# A nanobody against a Kribbella DUF2188 domain-containing protein

The target was a DUF2188 domain-containing protein from Kribbella: MDDVETYYDDGEWKCRWVNGREPFASGTDMSRLIAQGATVAHWYAVDHIIRDADGAIIERNSYRNAGDCSEPLLDSHRKSATPRRASA

The starting nanobody, numbered sequentially along its chain, was: EVQLQASGGGLVQAGGSLRLSCAASGSTSSGPLWAWYRQSPGKERELVAKSAFDFKKVADSVKGRFTISNDAAKNTVDLQMNSLKPEDTAVYYCNAYIFRTRGYSLTLYSVWGQGTQVTVSS

The two are predicted to dock like this:
């Protein structure tokens, strides 16, 4: 399964599969497209690559070991648990 | 802070239908990864269905009987339960995995709704 990337192209932020031809999402709101790419990457348990407006990779977040949350007490108190420390 | 409110449970005869609904209050950067779980006494909580955007998946035990759908404009997820069986009796919970962005950075957290009882009588 290909990884997902969020990138800037032709005046818009977009999401695509890394080896795909066409974006599956696009728009002007960077925050929304980054979150959307992360959601899709989480769904398929793949990495999410974020490129800045110049095309440089600035983040790679892995969801390959993300599990479903089954604990009722699990919340956001896990110190802003960001998947930024994903393996490359 | 996002909060989830679930509704739509109750008592129904076998073969009947129920529709569960879960609404999120509060702001999200993008639609969440939605899930419905259920738990019967003495058993582990199990995933029933999940959805994000146009993606949908249901557990094999409910395939063909349950349908999950979400509405981004209303910030809701629904579980349509048809052809209900006594073994579907459980407390049902909605869950959302939420991605929040700040610049290029992401924070991930999970939110749970209150359980809603579904009881299917023979």
């Amino acid at each position: 399964m290909d990884d997902v990337e969020t990138y800037y192209d032709d005046g818009e932020w977009k999401c695509r599969w890394v080896n795909g031809r066409e974006p599956f999402a696009s728009g002007t709101d960077m925050s929304r497209l980054i979150a959307q790419g992360a959601t899709v990457a989480h769904w398929y348990a793949v990495d999410h690559i974020i490129r800045d407006a110049d095309g440089a990779i600035i983040e790679r977040n892995s969801y390959r070991n993300a599990g479903d949350c089954s604990e009722p007490l699990l919340d956001s108190h896990r110190k802003s648990a960001t998947p930024r420390r994903a393996s490359a | 802070e996002v909060q989830l409110q679930a509704s739509g449970g109750g008592l129904v005869q076998a073969g009947g239908s129920l529709r569960l609904s879960c609404a999120a209050s509060g702001s999200t950067s993008s639609g969440p990864l939605w899930a419905w779980y259920r738990q019967s006494p003495g058993k582990e909580r199990e995933l029933v269905a999940k959805s994000a955007f146009d993606f949908k998946k249901v557990a094999d035990s409910v395939k063909g009987r349950f349908t999950i759908s979400n509405d981004a404009a209303k910030n809701t997820v629904d579980l349509q339960m048809n052809s209900l069986k006594p073994e579907d009796t459980a407390v049902y919970y909605c869950n959302a995995y939420i991605f929040r962005t700040r610049g290029y950075s992401l924070t991930l957290y999970s939110v749970w709704g209150q359980g809603t009882q579904v009881t299917v009588s023979s």

Every structure and binding outcome described here was computed, and none was measured.

## CDR1 and CDR2 along the target helix

The first candidate combined S30T in CDR1 with K50Y in CDR2, and computed binding went down. Binder S30 had rested against target A35, whereas threonine only grazed R32. Y50 kept the lysine's contact with target W43 and added Y44, but the binder shifted, pulling its L33 off H42 and W43 and its F53 off T39. The larger ring may have forced that move, although neither edit was tested alone.

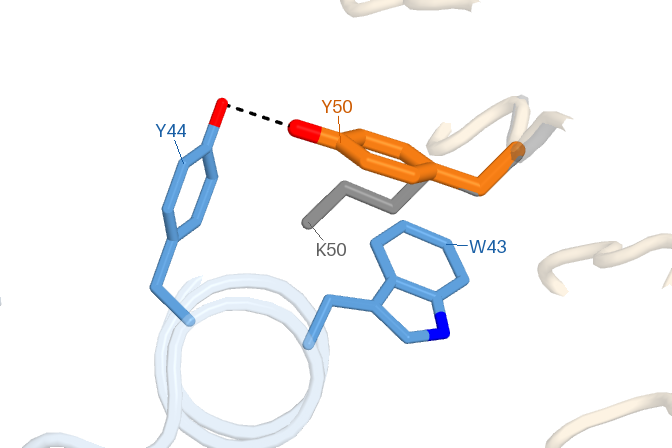
K50Y beside target W43 and Y44, with the old binder laid onto the new pose, the old side chain gray, the new one orange and target residues blue. Here and below, any dashes link polar atoms that lie close in one sampled model; the text counts only contacts that most of the models share.

S30Y, made on the starting design, was predicted to be tolerated. The tyrosine traded target A35 for packing against R32 and a hydrogen bond to D29. These contacts brought no net benefit, and S30 stayed.

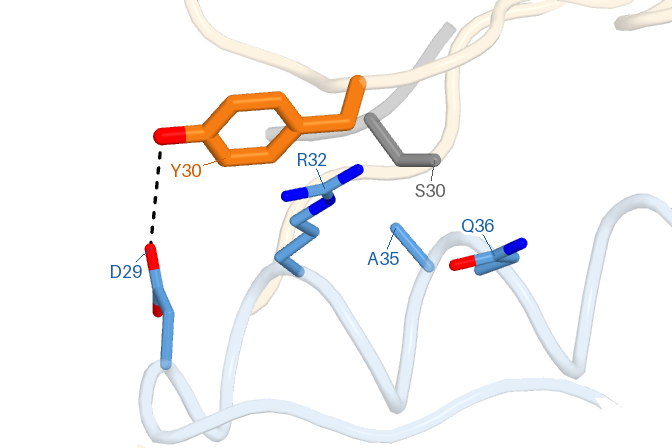
S30Y with target D29, R32, A35 and Q36.

With S51D in CDR2, predicted affinity fell. Serine and aspartate both only brushed target W43, but the pose moved and binder Y97 lost its hydrogen bond to the backbone of target C69. The effect was probably indirect, with the new charge perhaps unsettling CDR2.

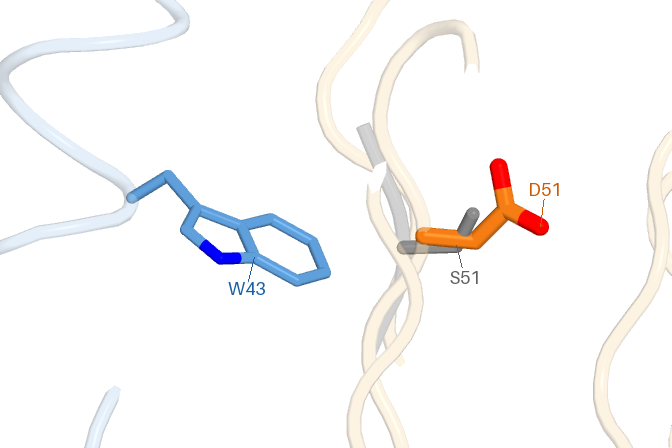
S51D near target W43.

Pairing L33K in CDR1 with F55V in CDR2 was predicted to be severely damaging. Binder L33 had packed against target H42 and W43, and F55 against V40, W43 and Y44. The candidate could not be placed on the target with confidence. Adding a charge and removing a ring around one largely hydrophobic patch could each be costly, but their effects could not be separated.

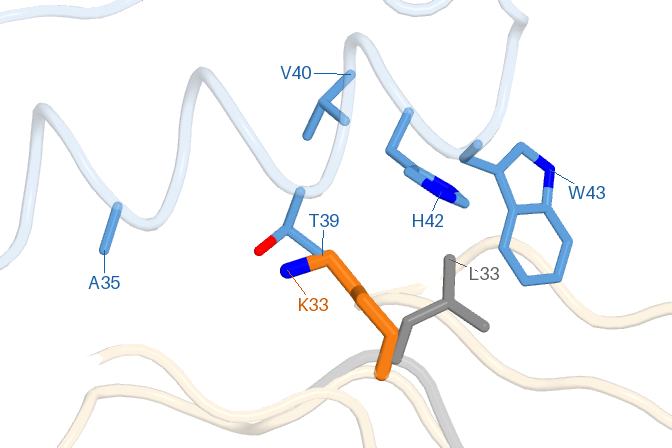
L33K laid onto the earlier design's pose, with target T39, H42 and W43.

L33S on its own left computed binding about the same. Serine gave up the leucine's packing on target H42 and W43 and made only glancing contact with T39, so a large hydrophobic side chain seemed unnecessary here. The starting design remained the best design so far.

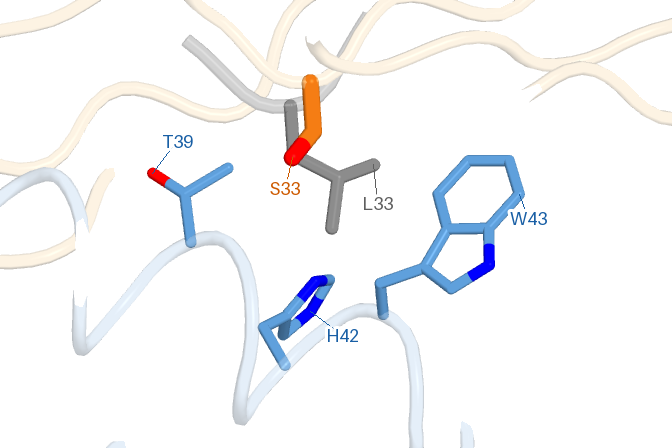
L33S with target T39, H42 and W43.

## CDR3 and the helix face

F99K in CDR3 was predicted to weaken binding drastically. The phenylalanine had lain against A35, A38, T39 and H42 of the target helix and reached Y63 in a loop. With lysine, no reliable pose emerged. A flexible, charged chain was presumably a poor substitute for a flat ring on this mostly nonpolar surface.

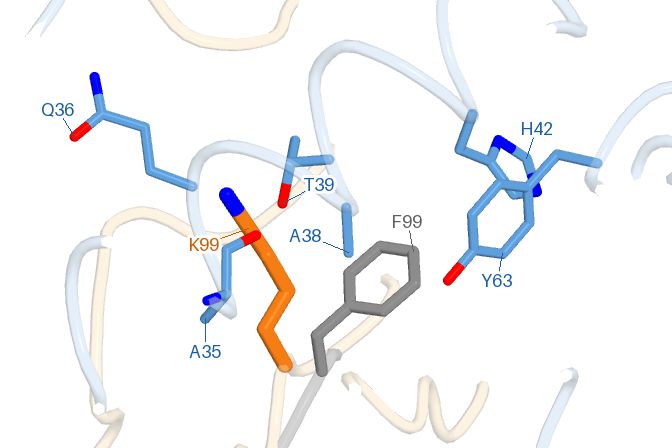
F99K laid onto the earlier design's pose, with target A35, A38, T39, H42 and Y63.

T107I, further along CDR3, made no real difference to predicted affinity. Neither side chain held a steady contact with the target, leaving the added hydrophobic surface little to do. Binder Y37 picked up target C69, but the edit was not kept.

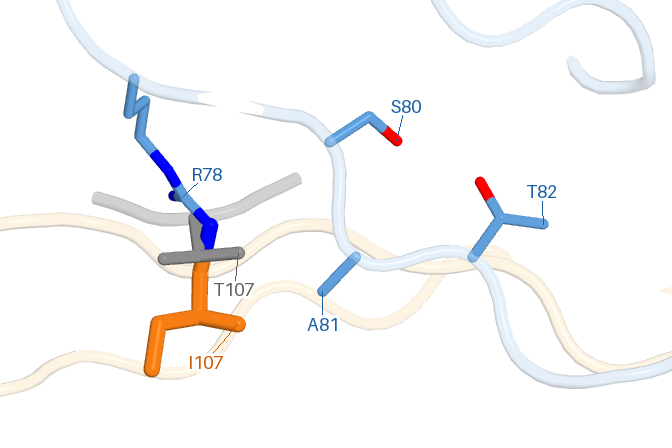
T107I with target R78, S80, A81 and T82.

The candidate carrying F55L in CDR2 and T101V in CDR3 came out far ahead in the prediction. Binder L55 kept target W43 and Y44 while letting go of V40. V101 packed on target S31, I34 and A35 as threonine had, without the hydrogen bond to S31. Valine has nearly threonine's shape, with a methyl in place of the hydroxyl, which may have suited the nonpolar I34 and A35.

The pose also shifted, costing binder Y97 its hydrogen bond to the target C69 backbone and binder L106 its contact with A38. The contacts therefore did not explain the size of the gain, and neither edit could take the credit alone. Both were carried forward in the best design so far.

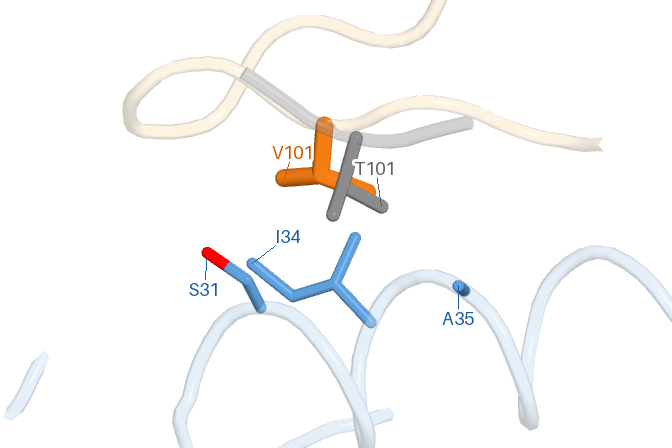
T101V with target S31, I34 and A35.

Adding Y97R in CDR3 raised predicted affinity again. In the current pose the tyrosine had packed on target H42 and P72. Arginine hydrogen-bonded to H42 and the backbone of G67, and lay against C69. Its reach and hydrogen-bond donors plausibly suited this polar region, which also holds the acidic D68 and E71. Meanwhile, binder L33 exchanged target W43 for T39, and binder S110 met L73. R97 was kept.

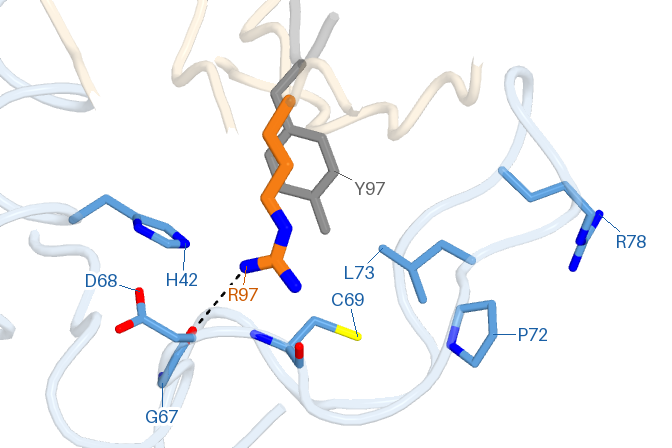
Y97R with target H42, G67, C69 and P72.

## The W43 patch and the interface edges

L33T in CDR1 was predicted to be advantageous and joined the best design so far. Leucine had been touching target T39 and H42, while threonine settled against W43. As the binder moved, its L108 gained target H42, although F53 lost V40, S110 lost L73, and R97 lost its hydrogen bond to H42. Threonine may have been compact enough to permit this seating while still reaching the tryptophan. Serine had not packed on W43, though it was tried in a different background.

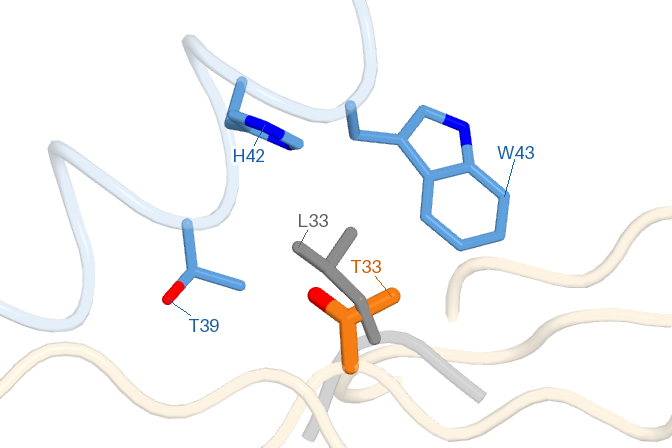
L33T with target T39, H42 and W43.

Computed binding held level with S105R in CDR3. Serine had scarcely reached E59 on a target strand, and arginine formed a salt bridge with it as the pose shifted. Exposed charge pairs often gain little over contact with water, which might explain the result. The edit was set aside.

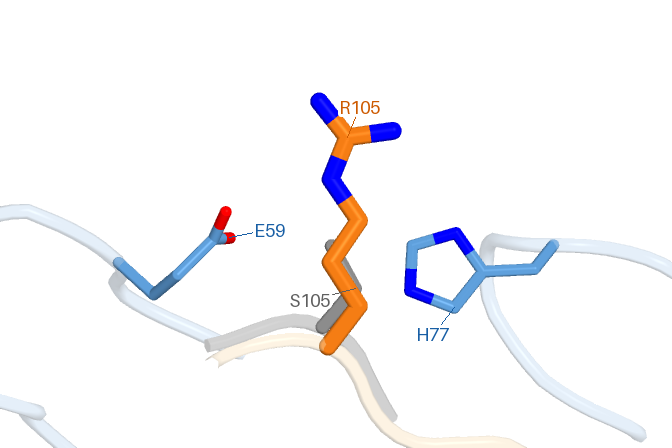
S105R with target E59 and H77.

K56T in CDR2 was predicted to be tolerated, without an advantage that would carry it forward. The pose moved, but both residues merely skimmed target W43, suggesting that this side chain contributed little.

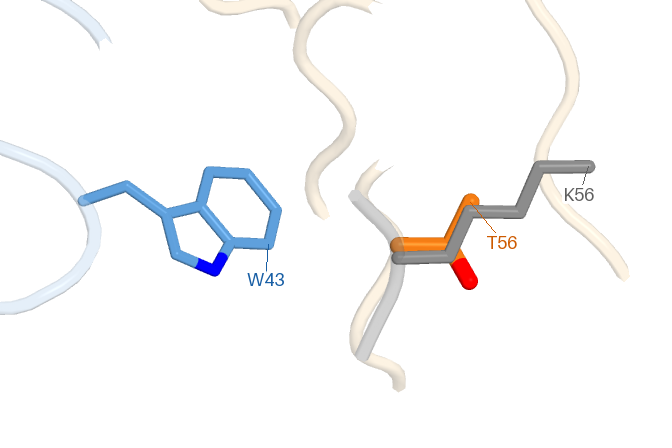
K56T near target W43.

Next door, K57A also left predicted affinity essentially unchanged. In a shifted pose, alanine still packed against target W43, so the lysine's length and charge appeared dispensable. K57 stayed.

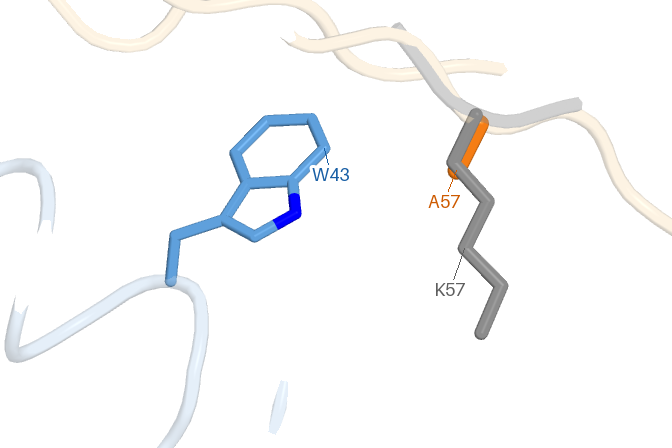
K57A beside target W43.

S30Y was tried again, now on the best design so far, and came out level in the prediction. Serine had been only just in reach of target A35, whereas tyrosine packed against S31, R32 and A35. However, the pose shifted and binder F99 lost A35, so one gain may have offset a loss. The edit was not adopted.

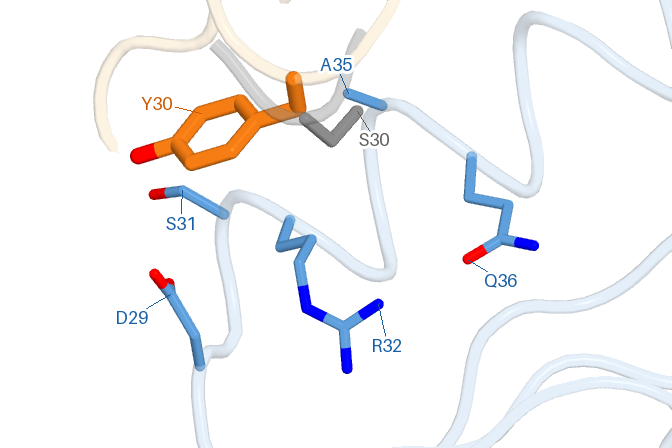
S30Y with target S31, R32 and A35.

## Around target T39

With F99L in CDR3, computed binding went down sharply. Leucine retained target A35 and A38 but missed T39, H42 and Y63, and in the altered pose binder L108 also came off H42. Together with F99K, this suggested that the site needed the breadth of an aromatic ring, with hydrophobicity alone falling short. F99 remained.

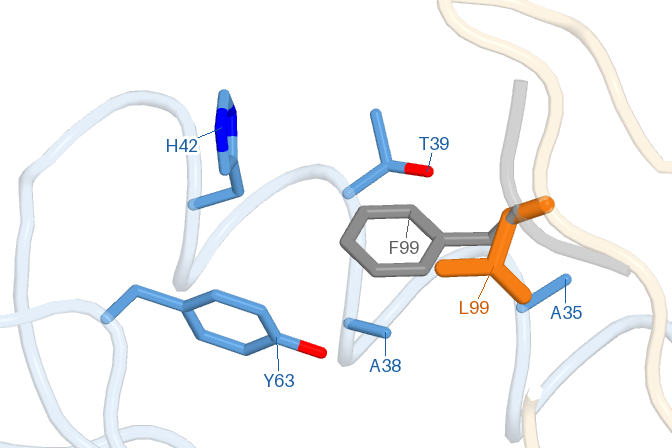
F99L with target A35, A38, T39, H42 and Y63.

P32M in CDR1 was predicted to be neutral. Proline had made no lasting contact, and methionine only grazed target T39. The binder shifted, its F53 regaining target V40 while its F99 lost A35, and the edit was left out.

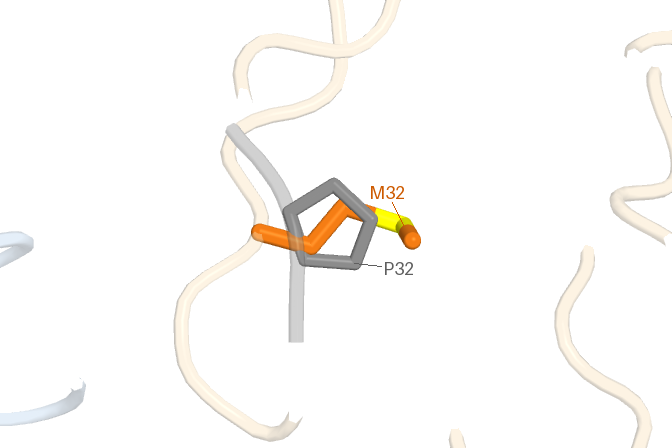
P32M, with no target residue close enough to be drawn.

## What the target wants from a binder

The best design overall carried L33T, F55L, Y97R and T101V. Its predicted binding was far stronger than that of the starting design, and its interface was modelled with confidence.

Its sequence was: EVQLQASGGGLVQAGGSLRLSCAASGSTSSGPTWAWYRQSPGKERELVAKSAFDLKKVADSVKGRFTISNDAAKNTVDLQMNSLKPEDTAVYYCNARIFRVRGYSLTLYSVWGQGTQVTVSS

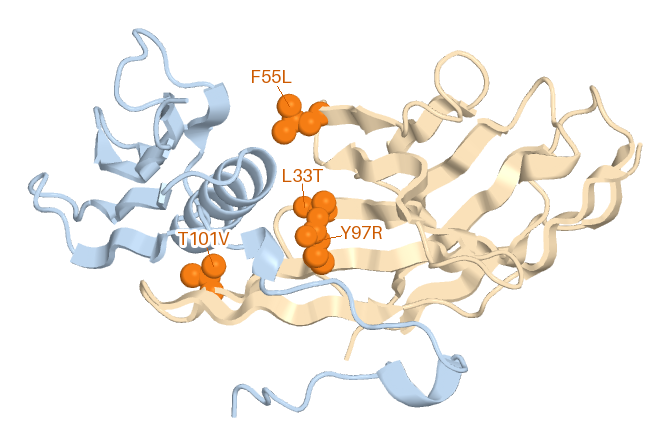
The whole final complex, with the target pale blue, the binder pale orange and the side chains that differ from the start shown as orange spheres.

The predictions favored a binder that covered the target's helical face from M30 to Y44. The clearest requirement was phenylalanine at binder position 99, spanning target A35, A38, T39, H42 and Y63. Around target W43, they favored the compact T33 together with L55, which also reached Y44, and they favored V101 against S31, I34 and A35. L55 and V101 were supported only as a pair. At binder position 97, a long, positively charged hydrogen-bond donor was preferred to tyrosine, and in the final model R97 formed a salt bridge with target E71.

Binder K50, A52 and K57 completed the packing around target W43. F53 lay on target Q36 and T39, Y104 on M30, I50, D52 and I58, L106 on I34, T107 on R85, and L108 on H42. Most of these were never varied alone, so their ideal side chains remained unknown.

The predictions argued against lysine or leucine at binder position 99, aspartate at 51, and the pairs S30T with K50Y and L33K with F55V. The single edits at binder positions 30, 32, 56, 57, 105 and 107 changed computed binding little, even when they added a hydrogen bond or salt bridge. Close fit along the helix appeared to matter more than extra contacts at its edges.